# Side-chain swaps in a galectin minibinder

The target was a galectin from Otophysi.

Target sequence: MAEPSTEKDAITTEDDHLNNSLGDAGLISPDKEDISRILTVPFKGRIRGGMRPGKKIIVMGIVDTEPDSFDISLTCNCNTEKDEEEVTDVALKLSARFAERQFLRNARVSGKWSEEEATIPYFPFIQDQPFRIEIHCEHQRFRIFVDGHQLFDFYHKVKSLLTIDMIRIDGSLQITKLG

Starting binder sequence: SREEKRARIEALRRRLEKIRAHMKSVEENFEKYLRSPNGGDPELLEMFRQVREDLEEEYRETERELEEAERELAQ

Co-folded model of the target and the binder:
């Protein structure tokens, strides 16, 4: 019996023009009901096998009409099942703040947030517009691309990359593809 | 078809406008960064330089694609 056969049909296209309803990594041809639930914000998904050099995560979405903010977080040790919020390390938290035009990044290790990094060349997110974020994992850092341009990098604070096994997405966006 | 060619031209024009807006934002953010108390970090200066060059190159390439698409429609 094939263990993951249902995941092969979890990705679908909803619209002919703008959006695909897609699941997390590994989803191929979706069923309509599963896709609706999989891409709903707030979203939680597993990063299969954890992060490692050479792996990338792609988040495609559409910014809300009147956006306030959104966050994308890569977190650790989802298998512990303990108090996720207080003890969970956050390897990377990307935060878009629309009123301030900031795209921030930080990490939390052993309950302590590092210094937030804020400098960007430009704020790339536009209300009602699609976007593509790529998070590229390298040996020393994450590199963050939006719409094909690298905006910054973020040196690893969480050193055990394989423990980075969850992604969370919340806020003023609709997710159209996650991979 | 002529409709496909017109659609491509419109998409390229929208792309040029987006790139130009980002180029303007880079210069505004660079000026703000230089005025900040911590302005002058070599890695951040290099980040601004690299992004500026990348956007300028994309603009020129998109401009060439638009000129080619316009010539093809005129045939």
């Amino acid at each position: 019996m094939a263990e993951p056969s249902t995941e092969k049909d979890a990705i679908t296209t909803e619209d002919d023009h703008l959006n695909n309803s897609l699941g997390d990594a590994g989803l191929i041809s979706p069923d309509k009901e599963d896709i609706s639930r999989i891409l709903t914000v707030p979203f939680k998904g597993r990063i299969r096998g954890g992060m490692r050099p050479g792996k990338k995560i792609i988040v495609m979405g559409i910014v809300d009409t009147e956006p306030d903010s959104f966050d994308i977080s890569l977190t650790c040790n989802c298998n512990t099942e303990k108090d996720e919020e207080e003890v969970t390390d956050v390897a990377l938290k990307l935060s878009a703040r629309f009123a301030e035009r900031q795209f921030l990044r930080n990490a939390r290790v052993s309950g302590k947030w590092s210094e937030e990094e804020a400098t960007i060349p430009y704020f790339p997110f536009i209300q009602d517009q699609p976007f593509r974020i790529e998070i590229h994992c390298e040996h020393q850092r994450f590199r963050i691309f939006v719409d094909g341009h690298q905006l910054f990098d973020f040196y690893h604070k969480v050193k055990s990359l394989l423990t980075i096994d969850m992604i969370r997405i919340d806020g003023s966006l609709q997710i159209t593809k996650l991979g | 078809s002529r409709e496909e060619k017109r659609a491509r031209i419109e998409a390229l024009r929208r792309r040029l406008e987006k790139i130009r807006a980002h180029m303007k934002s880079v210069e505004e953010n660079f000026e703000k960064y230089l005025r900040s108390p911590n302005g002058g970090d070599p890695e951040l200066l290099e980040m601004f330089r690299q992004v500026r060059e990348d956007l300028e190159e994309e603009y020129r390439e998109t401009e060439r694609e638009l000129e080619e698409a316009e010539r093809e429609l005129a045939q």

All structures and outcomes described here were computed, and none was measured in an experiment.

## A11F/H22N/S25D

The A11F/H22N/S25D variant was predicted to bind more strongly than the starting design and became the reference, the design on which further swaps were made. On binder helix 1, S25 had only grazed the target, whereas D25 formed a salt bridge with target R101, lay against Y122 and hydrogen-bonded to the F123 backbone. Binder N22 kept the histidine's contact with target Y122, and position 11 made no lasting contact before or after. D25 was the likeliest contributor, although it was not tested alone.

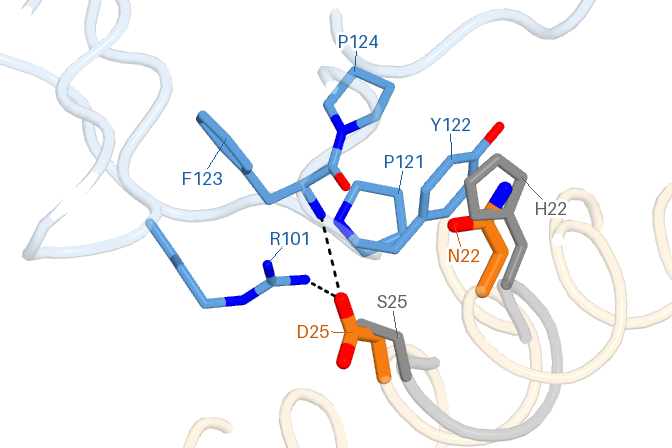
S25D and H22N, with old side chains in gray, new ones in orange, and target R101 and P121 to P124 in blue. Here and below, any dashes link polar atoms that lie close in one sampled model; some don't hold up in repeat predictions, and the text doesn't count them.

## N29R/L55R/E58Q

Following N29R/L55R/E58Q, the target was expected to be bound far worse than by the reference, and no reliable complex emerged. Binder N29 had hydrogen-bonded to the backbone of target I120 and P121. On helix 2, L55 had rested against target Y122 and H149, and E58 had hydrogen-bonded to H149. A charge in the leucine's place may have been costly.

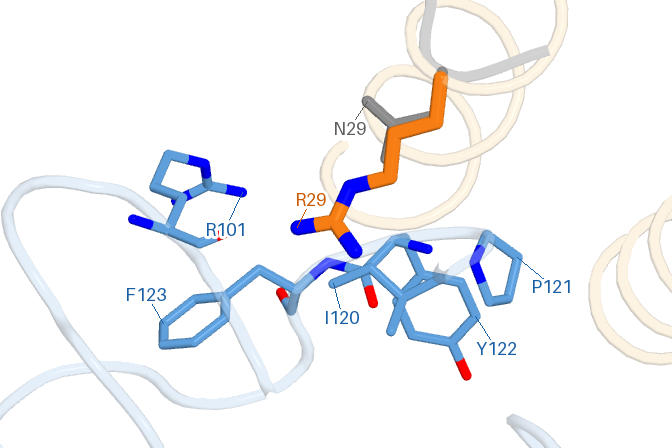
N29R laid onto the earlier design's pose, near target R101, I120, P121 and Y122.

## N29D/E43D/F48V

With N29D/E43D/F48V, the modelled binder held the target far less firmly and could not be placed with confidence. Aspartate lacks the amide with which binder N29 could donate hydrogen bonds, and valine would probably cover less of target T119, I120 and P121 than binder F48 had. Binder E43 had only brushed target Y155.

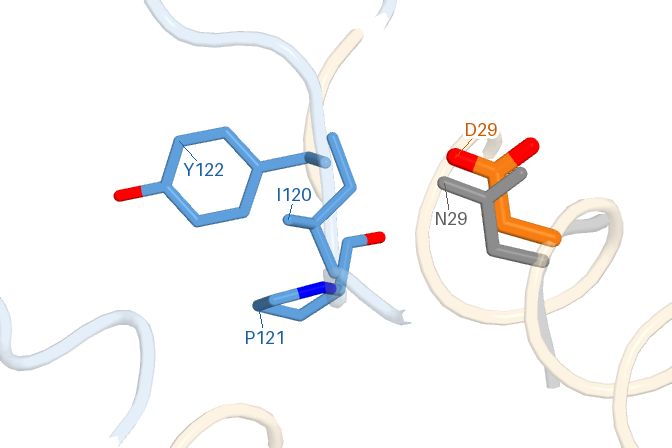
N29D superposed on the earlier pose, beside target I120, P121 and Y122.

## N22V

N22V appeared highly detrimental to predicted binding, leaving the binder's position uncertain. Both histidine and asparagine at this site had lain against target Y122. Valine, nonpolar and branched close to the backbone, may have suited the site or the helix less well, but that contact alone did not explain so large a loss.

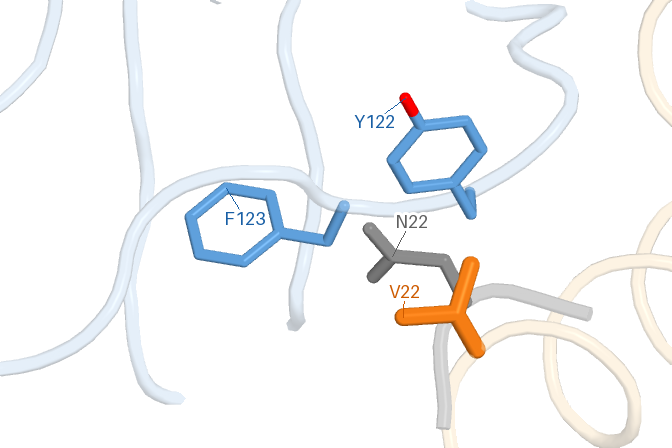
N22V beside target Y122 and F123.

## K18L

Relative to the reference, K18L seemed to disfavor complex formation in the prediction. Leucine preserved the contact with target I126 but could not replace the salt bridge to D147, and binder D25 lost its hydrogen bond to the target F123 backbone. The lysine's charge therefore seemed to matter in addition to its hydrocarbon stem.

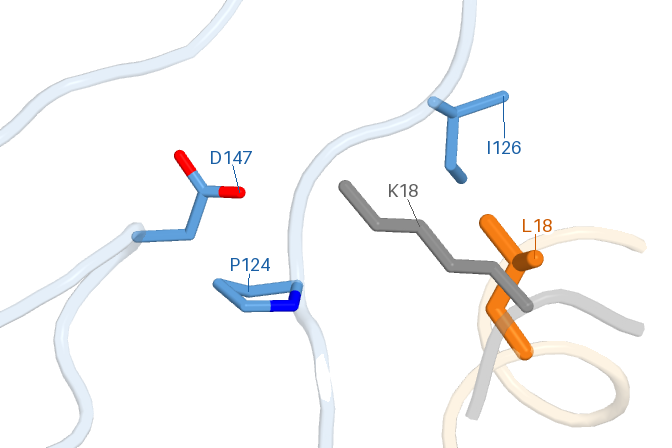
K18L with target P124, I126 and D147.

## V51F/L55K

Within the binder, V51F/L55K sharply decreased computed affinity, and no dependable binding arrangement was found. Binder V51 had sat against target P121 and Y122, where a phenyl ring may have lacked room. Lysine also brought a charge to the leucine's site by target Y122 and H149, so either swap could have been responsible.

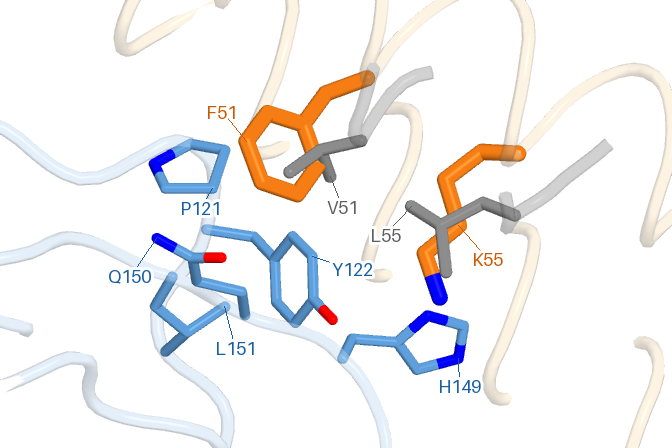
V51F and L55K near target P121, Y122 and H149.

## K18F

The K18F variant was predicted to bind far less strongly than the reference and yielded no trustworthy complex. Like leucine, phenylalanine could not form a salt bridge with target D147. Its rigid ring may also have fitted poorly beside target I126, which would account for the larger loss.

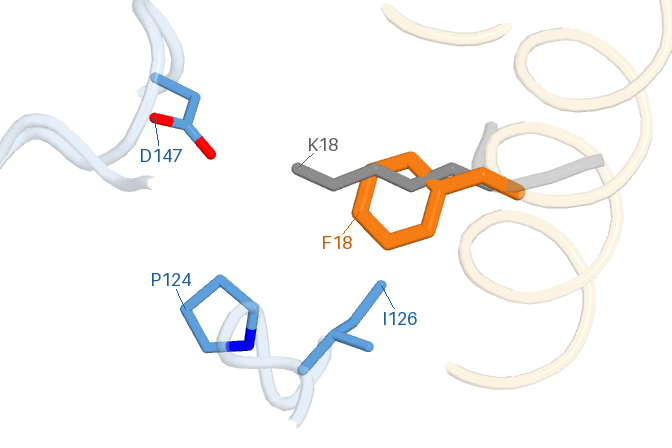
K18F with target P124, I126 and D147.

## R15H/D54F

Following R15H/D54F, the target was expected to be bound better, and this variant became the reference. Binder D54 had scarcely reached target H149, whereas F54 settled against it. Position 15 had no persistent target contact in either form, so the new pairing of rings was the more plausible cause. The gain came although binder L55 lost contact with target Y122 and binder E58 lost its hydrogen bond to target H149.

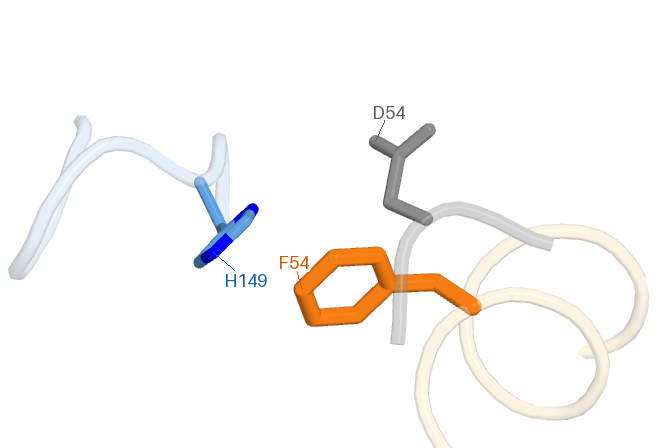
D54F beside target H149.

## V51A

With V51A, the modelled binder held the target more firmly, and the swap was carried forward. Alanine still touched target P121 and Y122, while binder M47 gained contact with target I120 and binder L55 returned to target Y122. The smaller side chain probably let helix 2 sit closer to this target loop.

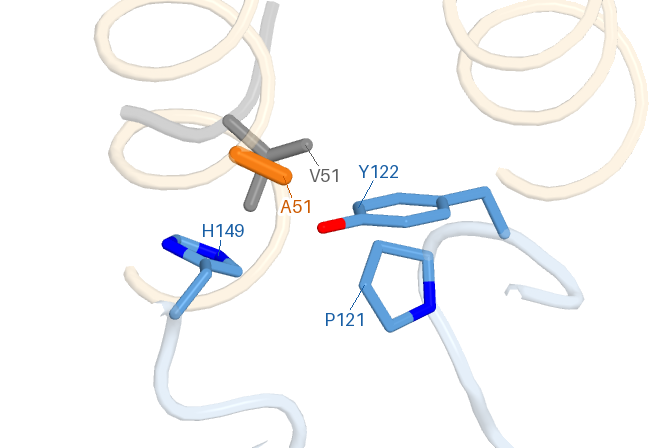
V51A with target P121, Y122 and H149.

## K18I/N29S/L55I

K18I/N29S/L55I appeared severely detrimental to predicted binding, and the binder had no well-defined placement. The swaps removed the lysine that paired with target D147, shortened the side chain that bonded to the target I120 and P121 backbone, and reshaped the one against target Y122. The loss agreed with the earlier swaps of binder K18 but could not be assigned to that position alone.

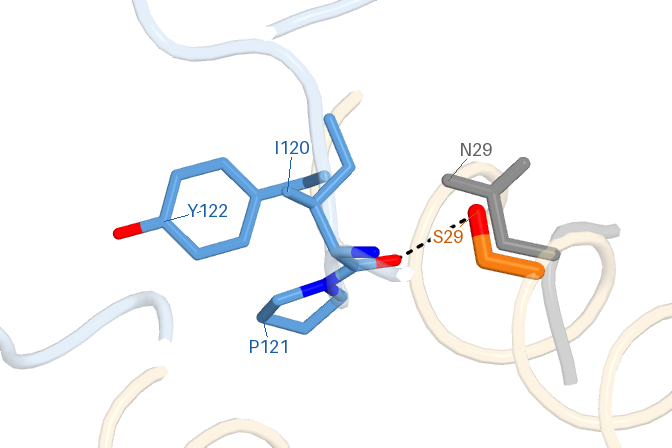
N29S beside target I120, P121 and Y122.

## N29R/F54R

Relative to the reference, N29R/F54R seemed to strongly disfavor complex formation, and the modelled binder docked differently. Binder residue 29 left target I120 and P121 for I126, the P130 backbone and a salt bridge with D147. Binder residue 54 left target H149 to pair with D128. Both arginines thus found acidic partners, which apparently did not compensate for the original fit.

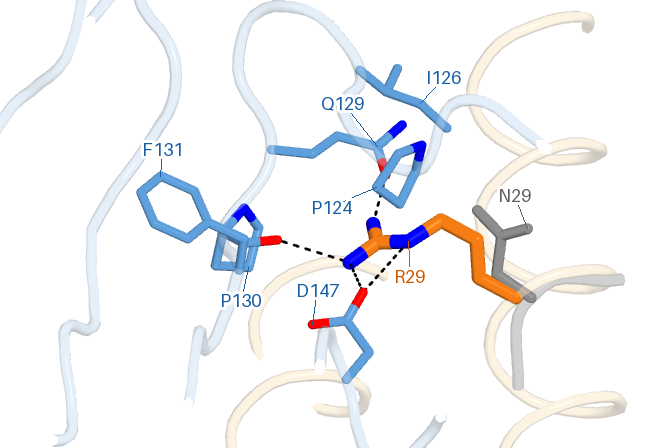
N29R with the old binder laid onto the new pose, near target I126, P130 and D147.

## R14G/V26L/N29R

Within the binder, R14G/V26L/N29R increased computed affinity, giving a new reference. Binder R29 gave up the asparagine's hydrogen bonds but lay along target I120 and Y122 and bonded to the R101 backbone, despite the like charge nearby. Binder L26 kept the valine's contact with target Y122 and lost those with P121, while binder G14 only skimmed target Q129.

Elsewhere, binder K18 gained a hydrogen bond to the target P130 backbone, binder F54 reached target G148, and binder F48 withdrew from target T119 and I120. Because N29R had also appeared in two much poorer variants, its effect probably depended on the accompanying swaps.

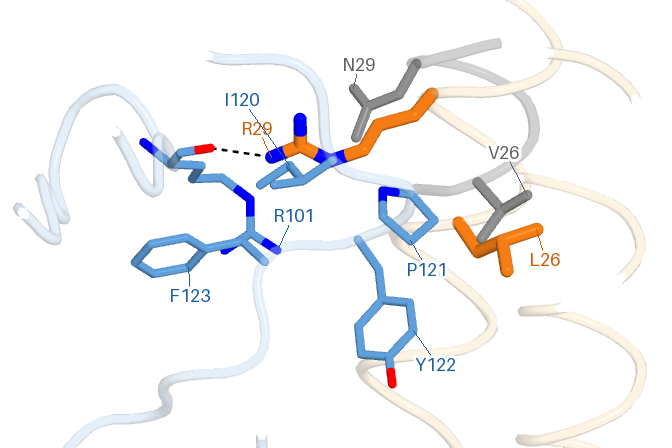
N29R and V26L with target R101 and I120 to F123.

## M47K/F54M/L55M

The M47K/F54M/L55M variant was predicted to bind far less strongly than the reference, with no convincing docked structure. Binder M47 had covered target T119, I120 and P121, a largely nonpolar stretch that would offer lysine little compensation for burial. The ring against target G148 and H149 was also removed, and the leucine against Y122 was replaced.

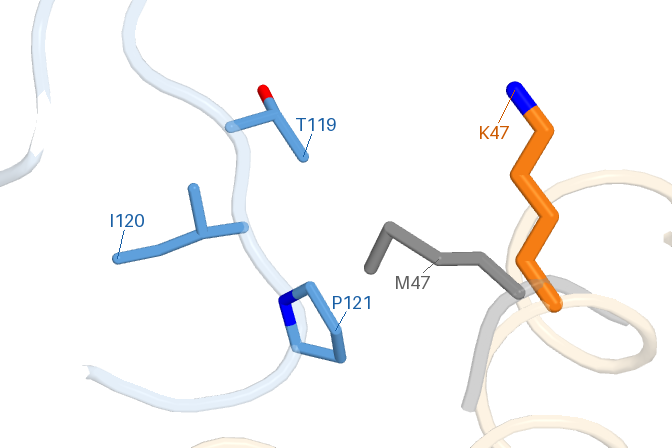
M47K laid onto the earlier pose, beside target T119, I120 and P121.

## R29F/M47H/F54M

Following R29F/M47H/F54M, the target was expected to be bound far worse, and the binding geometry was unresolved. Phenylalanine could not reproduce the arginine's hydrogen bond to the target R101 backbone, and histidine offered target T119 to P121 a stiffer, more polar partner than methionine. Binder position 54 again lost its ring.

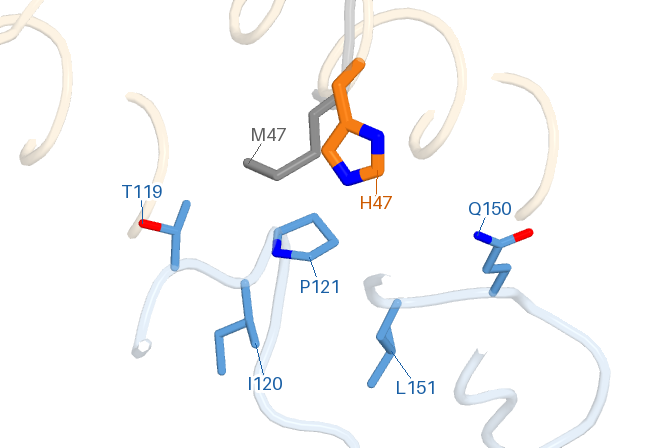
M47H superposed on the earlier pose, near target T119 to P121, Q150 and L151.

## L26F/R29A/F54N

With L26F/R29A/F54N, the modelled binder held the target far less firmly. Binder F26 and A29 both met target P121, but positions 26, 29 and 51 all lost target Y122. Binder N54 kept target H149 but not G148, and the hydrogen bonds to the target R101 and P130 backbones disappeared. Added contacts from binder M47 and F48 evidently did not offset these changes.

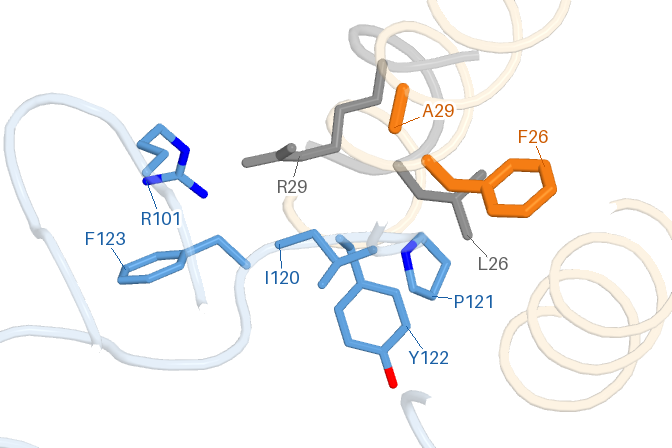
R29A and L26F with target R101 and I120 to F123.

## N22Y/D25I/M47Y

N22Y/D25I/M47Y appeared highly detrimental to predicted binding, and the binder shifted to another arrangement. Binder residues 22 and 25 moved from target Y122 to I126, and the aspartate's links to target R101 and F123 were gone. Binder Y47 lodged among target M60, P130 to R132 and D147, forming hydrogen bonds that seemed a poor exchange for the earlier interface.

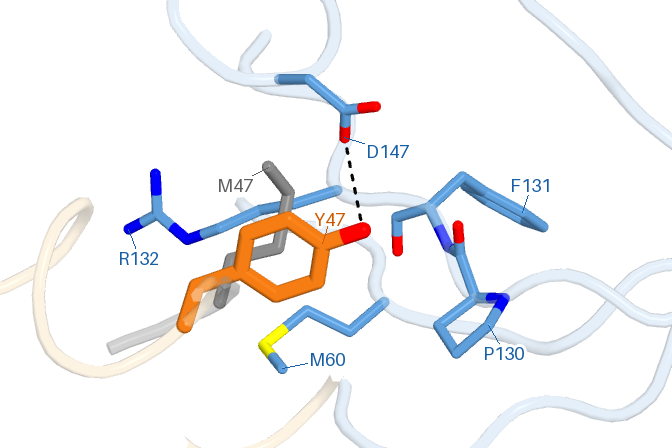
M47Y with the old binder laid onto the new pose, among target M60, P130, F131, R132 and D147.

## R29L/M47F/F54Q

Relative to the reference, R29L/M47F/F54Q was predicted to strongly disfavor complex formation. Binder F47 retained the methionine's contacts, but L29 kept only target Y122, and binder Q54 hardly reached target H149. Binder K18 and A51 lost target I126 and Y122, respectively, although binder L26 and E58 gained contacts. These changes pointed to positions 29 and 54 without isolating either.

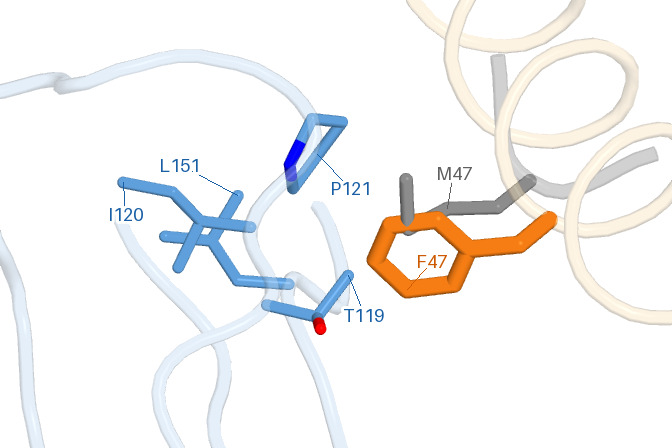
M47F beside target T119, I120, P121 and L151.

## Final design

The best design was the R14G/V26L/N29R variant, which also carried A11F/R15H/H22N/S25D/V51A/D54F. It was predicted to bind far better than the starting design, with a confidently modelled interface.

Final binder sequence: SREEKRARIEFLRGHLEKIRANMKDLEERFEKYLRSPNGGDPELLEMFRQAREFLEEEYRETERELEEAERELAQ

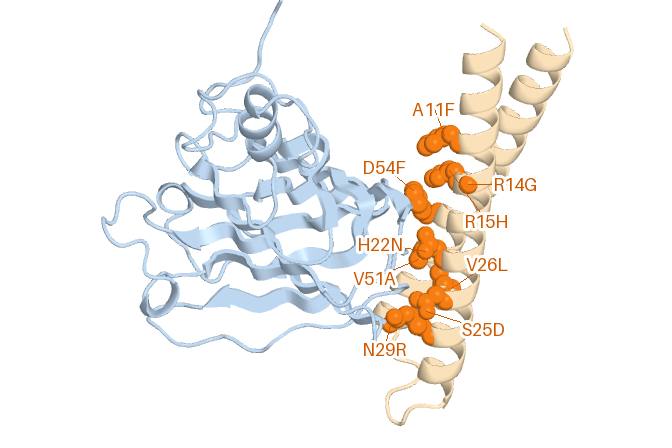
The final complex, with the target in pale blue, the binder in pale orange and side chains that differ from the start as orange spheres.

## What the predictions favored

The predictions favored a binder that enclosed the target's T119 to F123 loop with two helices. Binder N22, D25, L26, R29, A51 and L55 surrounded target Y122, while nonpolar M47, F48 and A51 covered target P121. Alanine was preferred to valine at binder position 51, and asparagine to valine at 22. An aromatic ring at 54 seemed to suit target H149, although it was only tested alongside other swaps.

Two complementary charges flanked this core: binder K18 against target D147, supported by single swaps, and binder D25 against target R101, inferred from combined ones. Binder position 29 accommodated asparagine or, in a suitable context, arginine, both able to donate hydrogen bonds to the target backbone.

The predictions argued against hydrophobic replacements for binder K18 and valine at 22. More tentatively, because the swaps came in groups, they argued against bulk at 51, positive charge at 47 or 55, and removal of the acid at 25 or the ring at 54.